# Nanobody mutations against a Staphylococcus acetyltransferase

Target, Staphylococcus acetyltransferase: MKIERITPDEAINLYHCMKKIDQESQYMLYLPDERTFESPNLYQDLAENYYIGVKQNDNTIVGYLSVHISEIKKIKHIGYIHTGLMEDFHQQGFATKMFNESIQWAMSRGLRRLELTVITYNSPAINFYEKIGFKIEGIKRESVYMDGLYHDELYMAKLLEGQMSEVIESI

Starting nanobody (both chains numbered sequentially): QVQLQESGGGLVQAGGSLRLSCAVSGITFSENVMYWYRQAPGKQRELVAIILPLGGATYADSAKGRFTISRDNTKNTVYLQMDNLKPEDTAVYYCNAGDETGQYWGQGTQVTVSS

All structures and binding effects here are computed estimates that still need experimental confirmation.

## Round 1: Y35L+G56S

In the starting nanobody, our first parent, CDR1's Y35 hydrogen-bonds to target T120 and S123, while CDR2's G56 grazes target E130 and I136. Would you call Y35L+G56S a gain or a loss for binding?

Result: Seemingly a wash in the prediction, so the parent stays. L35 rests against target T120 and Y121 without tyrosine's hydrogen bonds. New bonds from binder N32 and V33 to target S123 may offset losses here and elsewhere.

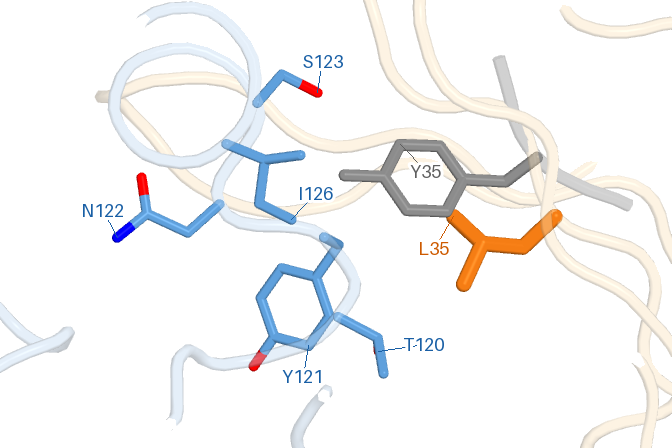
Y35L near target T120, Y121 and S123, with the old side chain gray, the new one orange and target residues blue. In every panel, a dashed line is a polar contact in that particular model; the description keeps to bonds found in a majority of the models.

## Round 2: E31D+L52W+G98A

CDR1's E31 bonds through its backbone to target N127, CDR2's L52 nestles against target I126, E130 and I136, and CDR3's G98 brushes target S123. What would you anticipate from E31D+L52W+G98A?

Result: A steep predicted decline, and the parent stays. No reliable binding arrangement emerges. Tryptophan may overfill leucine's space, but no mutation is tested alone.

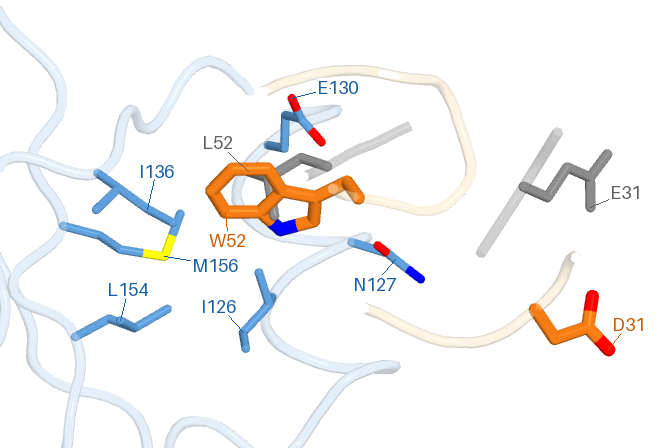
L52W and E31D with target I126, N127, E130 and I136.

## Round 3: Y35R+L54S+Y59F

Y35 bonds to target T120 and S123. In CDR2, L54 lies against target E130 and bonds to it through the backbone, while Y59 skims target I139. Is Y35R+L54S+Y59F a stronger binder?

Result: No, it is predicted to be weaker and is dropped. R35 retains the hydrogen bonds and S54 bonds to target E130, but both lose their packing, a plausible cause. F59 remains peripheral.

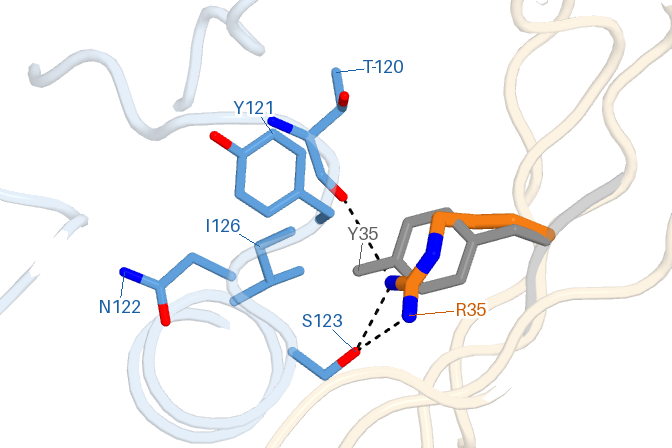
Y35R beside target T120, Y121 and S123.

## Round 4: T58A+D99N

CDR2's T58 sits against target I136 and I139, and CDR3's D99 grazes target P124. Does T58A+D99N weaken or strengthen binding?

Result: It strengthens predicted binding and becomes the parent. A58 keeps both isoleucine contacts, while N99 lightly meets target S123 and P124. Removing a hydroxyl beside nonpolar residues may help, as may removing a charge, but the contacts barely change and cannot settle it.

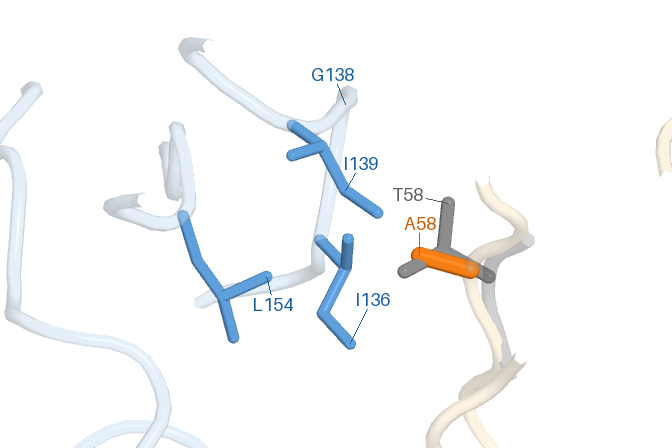
T58A beside target I136 and I139.

## Round 5: E31Y+I50Q

E31 makes its backbone bond to target N127, and CDR2's I50 leans on target L154. Should E31Y+I50Q be kept for affinity maturation?

Result: No, it seems to undermine modelled binding severely, leaving no dependable placement. A polar glutamine may suit the target's leucine poorly, though the bulky Y31 could also be responsible.

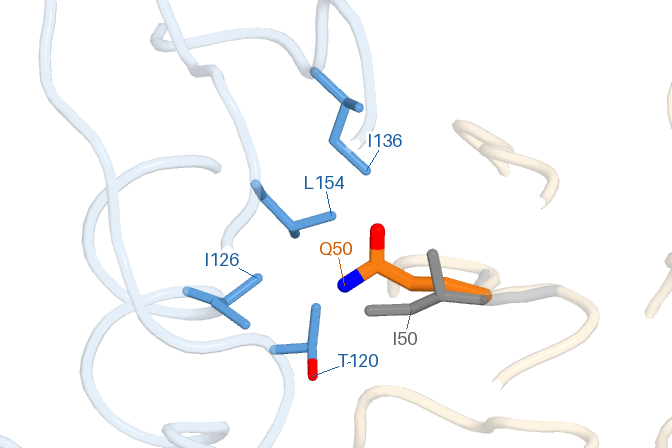
I50Q near target I136 and L154, with the variant laid onto the parent's pose.

## Round 6: L52Y+L54D+G98H

L52 contacts target I126, E130 and I136, L54 holds target E130, and G98 just reaches target S123. Does L52Y+L54D+G98H strengthen or weaken the complex?

Result: It greatly weakens the predicted complex and is discarded. With no trustworthy arrangement to inspect, crowding at 52 or 98 and repulsion between D54 and target E130 are only possibilities.

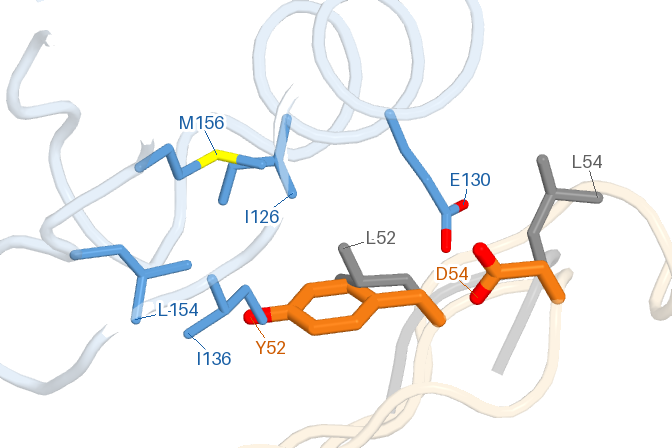
L52Y and L54D near target I126, E130 and I136, with the variant laid onto the parent's pose.

## Round 7: P53I

CDR2's P53 has only glancing contact with target N127 and E130. In your view, is P53I a gain or a loss?

Result: A predicted gain, and the new parent. I53 settles against target N127 and K131, and its backbone bonds to target E130. Proline has no amide hydrogen to donate, so replacing it probably helps by supplying one for the carboxylate, besides adding packing.

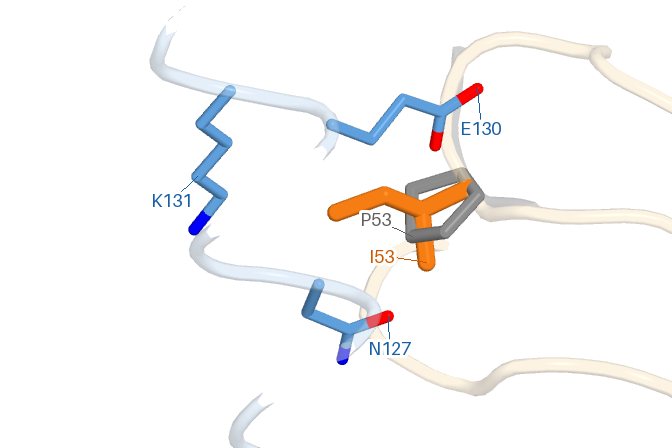
P53I beside target N127, E130 and K131.

## Round 8: A58P+N99A

A58 rests on target I136 and I139, and N99 now has a backbone bond to target S123. If you tried A58P+N99A, what would you expect?

Result: A large predicted decline, so the parent stands. P58 keeps both contacts, but A99 loses the bond. That loss or backbone strain from proline could contribute, though the contacts hardly explain so large a drop.

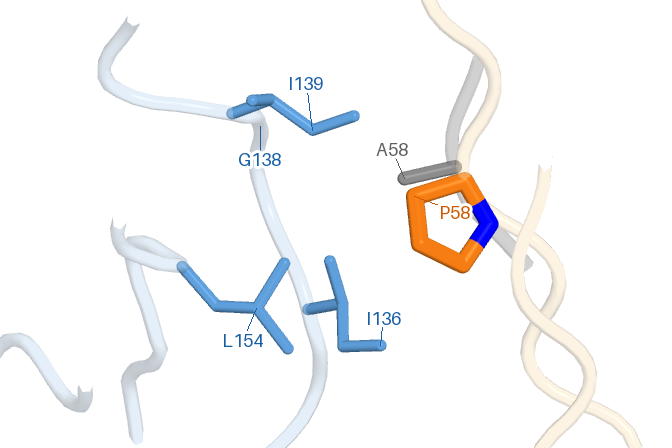
A58P beside target I136 and I139.

## Round 9: I53G+G55F+G98S

I53 engages target N127, E130 and K131. CDR2's G55 brushes target E130, and G98 brushes target S123. Does I53G+G55F+G98S bind more strongly?

Result: No, it is predicted to be far weaker and is set aside. The model cannot place it convincingly. Stripping the side chain from 53 while replacing flexible glycines may disrupt the loops.

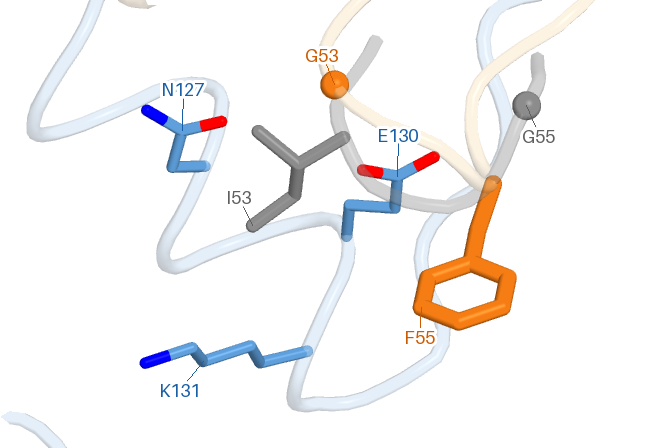
I53G and G55F near target N127, E130 and K131.

## Round 10: A58Y+Y59R

A58 contacts target I136 and I139, while Y59 skims the latter. Does A58Y+Y59R weaken or strengthen binding?

Result: It sharply weakens predicted binding, and the parent stays. Y58 additionally reaches target G138, but R59 finds no lasting partner. Although hydrogen bonds form elsewhere, binder D61 loses its salt bridge to target R141, perhaps through displacement by the ring or the added positive charge.

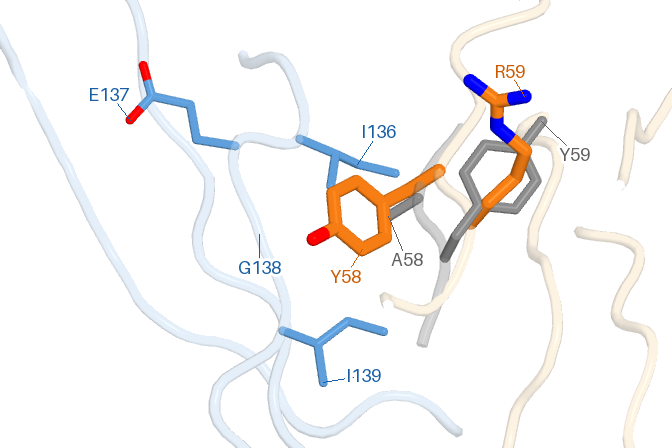
A58Y and Y59R near target I136, G138 and I139.

## Round 11: L54S

L54 meets target E130 through both packing and a backbone bond. Should L54S, on its own, be adopted?

Result: No, predicted binding falls substantially. S54 keeps those contacts and adds a hydrogen bond, yet binder G56 loses its backbone bond to target E130, and binder V33 its packing against target S123. Leucine probably helps seat the loop in a way serine cannot.

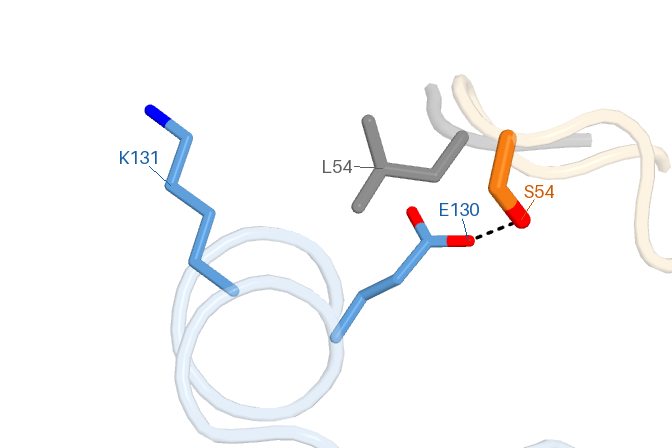
L54S beside target E130 and K131.

## Round 12: V33I+I53V+A57I

CDR1's V33 lies against target S123 and I126, I53 engages target N127, E130 and K131, and CDR2's A57 grazes target I136. Does V33I+I53V+A57I strengthen or weaken the complex?

Result: It strengthens the modelled complex and becomes the parent. I33 extends to target N127, V53 keeps only its backbone bond, and I57 stays marginal. Binder Y35 gains a bond to target S123 and G55 one to target E130, while binder E31, I50 and N99 lose contacts. Better seating is plausible, but no single mutation can take credit.

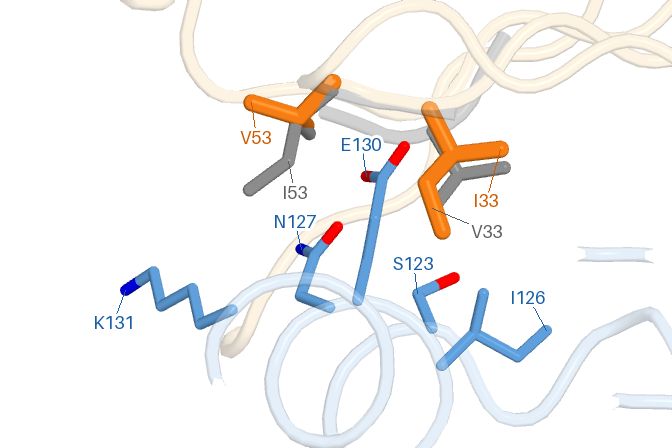
V33I and I53V with target S123, I126, N127 and E130.

## Round 13: L52I+G56V+E100N

L52 contacts target I126, E130 and I136, G56's backbone bonds to target E130, and CDR3's E100 rests on target P124. Is L52I+G56V+E100N a gain or a loss?

Result: Seemingly a large loss in the prediction, so it is dropped. I52 keeps leucine's partners, but N100 makes only faint contact, and both G55 and V56 lose their bonds to target E130. Side chains branching close to the backbone may distort this loop.

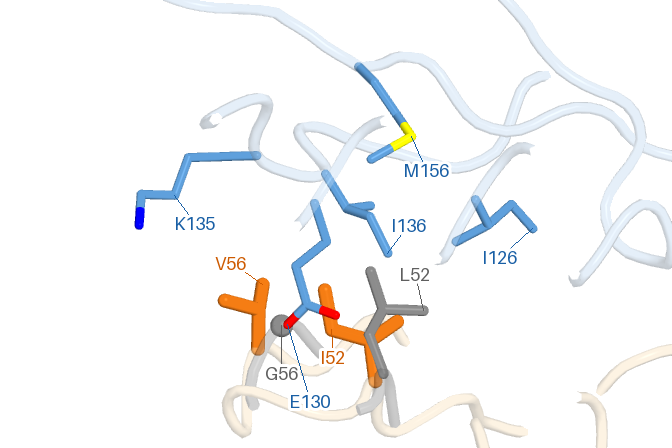
L52I and G56V near target I126, E130 and I136.

## Round 14: I50S+L52F+G56P

I50 now only brushes target T120, I136 and L154. L52 lies among target I126, E130 and I136, and G56 bonds to E130. What would you anticipate from I50S+L52F+G56P?

Result: A major predicted decline, and the parent stands. The nanobody shifts, S50 disengages, and F52 trades target E130 for T120 and L154. P56 rests on target I136 but cannot donate a backbone bond. Together these probably unseat CDR2.

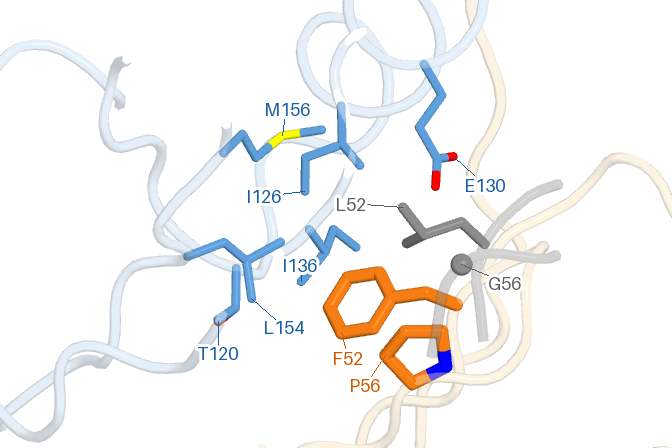
L52F and G56P near target I126, E130, I136 and L154.

## Round 15: G56D

G56 contributes its backbone bond to target E130. Is G56D a stronger binder?

Result: No, it is predicted to bind about as well, and the parent stays. D56 preserves that bond, meets target K135 and I136, and bonds to I136's backbone. The cost of shedding water from aspartate may cancel these additions.

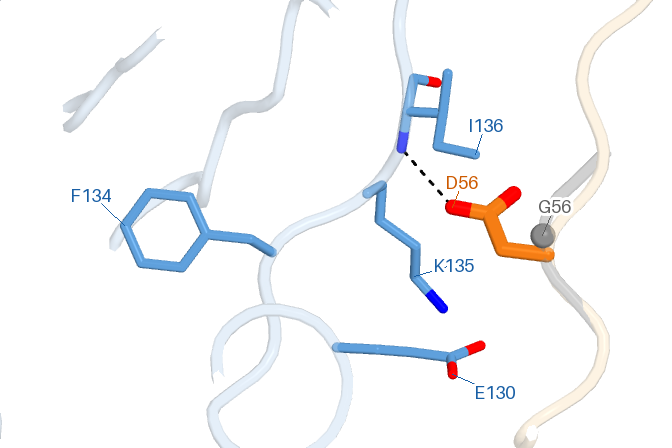
G56D beside target E130, K135 and I136.

## Round 16: I33T+L54I

I33 covers target S123, I126 and N127, and L54 holds target E130. Does I33T+L54I weaken or strengthen binding?

Result: It weakens predicted binding and is discarded. T33 exchanges its packing for a hydrogen bond to target N127, whereas I54 keeps leucine's contacts and adds target K131. Lost nonpolar coverage at 33 is a likely, though unisolated, cause.

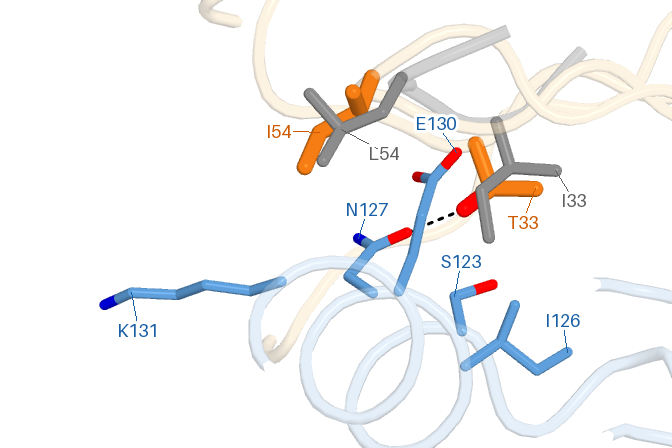
I33T and L54I with target I126, N127, E130 and K131.

## Round 17: G56L

G56 reaches target E130 through its backbone alone. Should G56L be included in affinity maturation?

Result: Optional, as predicted binding seems unaffected, and the parent stays. L56 retains the bond and lies against target E130, K135 and I136. Since aspartate fares similarly, the backbone probably matters more here than extra side-chain contact.

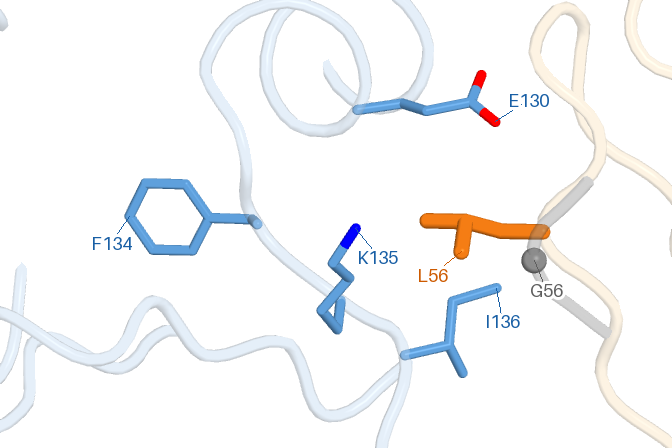
G56L beside target E130, K135 and I136.

## Round 18: I33Y

I33 fits against target S123, I126 and N127. Does I33Y strengthen or weaken the complex?

Result: It weakens the predicted complex greatly and is dropped. Y33 hydrogen-bonds to target I126 and N127, but binder Y35, L47 and G56 lose their holds on target S123, T120 and E130, respectively. The ring probably props the surfaces apart.

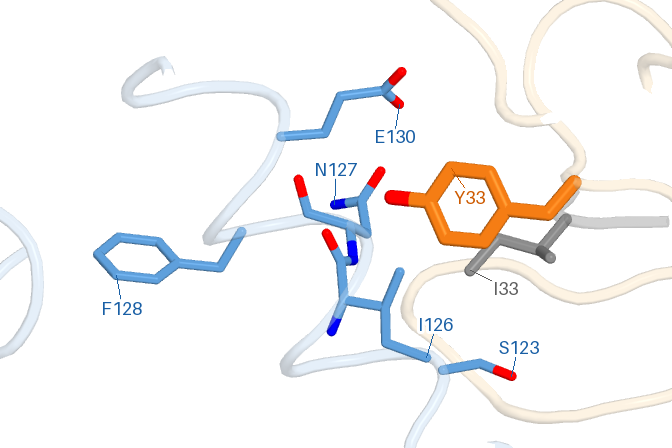
I33Y beside target S123, I126 and N127.

## What this target wants

The best design comes from round 12 and carries V33I+P53V+A57I+T58A+D99N. Its interface is confidently modelled, and its predicted binding is far better than the starting nanobody's.

Final nanobody: QVQLQESGGGLVQAGGSLRLSCAVSGITFSENIMYWYRQAPGKQRELVAIILVLGGIAYADSAKGRFTISRDNTKNTVYLQMDNLKPEDTAVYYCNAGNETGQYWGQGTQVTVSS

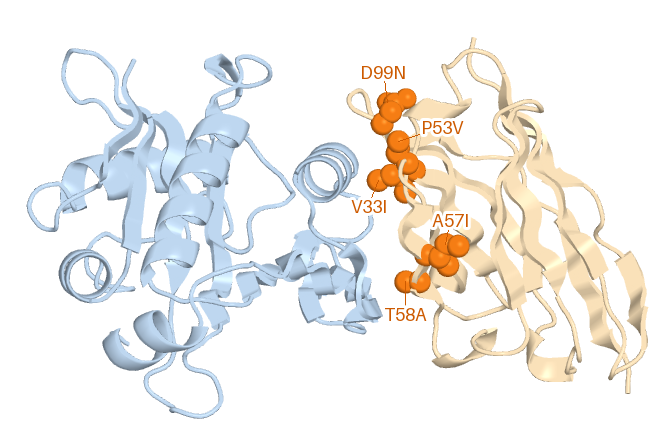
The final complex, with the target pale blue, the binder pale orange and side chains differing from the start as orange spheres.

The predictions favor a CDR2 loop that offers backbone hydrogen bonds to target E130 from binder positions 53 through 56. They prefer isoleucine or valine to proline at 53, and leucine to serine at 54. Position 56 accepts glycine, aspartate or leucine about equally.

Around this anchor, they favor modest nonpolar side chains: binder I33 against target S123, I126 and N127, L52 against target I126 and I136, and A58 against target I136 and I139. Further support comes from binder Y35 at target T120 and S123, E100 at target P124, and Q103 at target Y121 and S123. The framework also contributes, with Q44 at target L149 and Y150, L47 at target T120 and I139, and D61 paired with target R141.

The predictions discourage tyrosine at 33 and trading nonpolar bulk for a hydrogen bond. Aromatics at 52 or 58 and proline at 56 or 58 also look risky, though each appears only alongside other mutations. Added contacts seem worthwhile only when the existing anchors stay in place.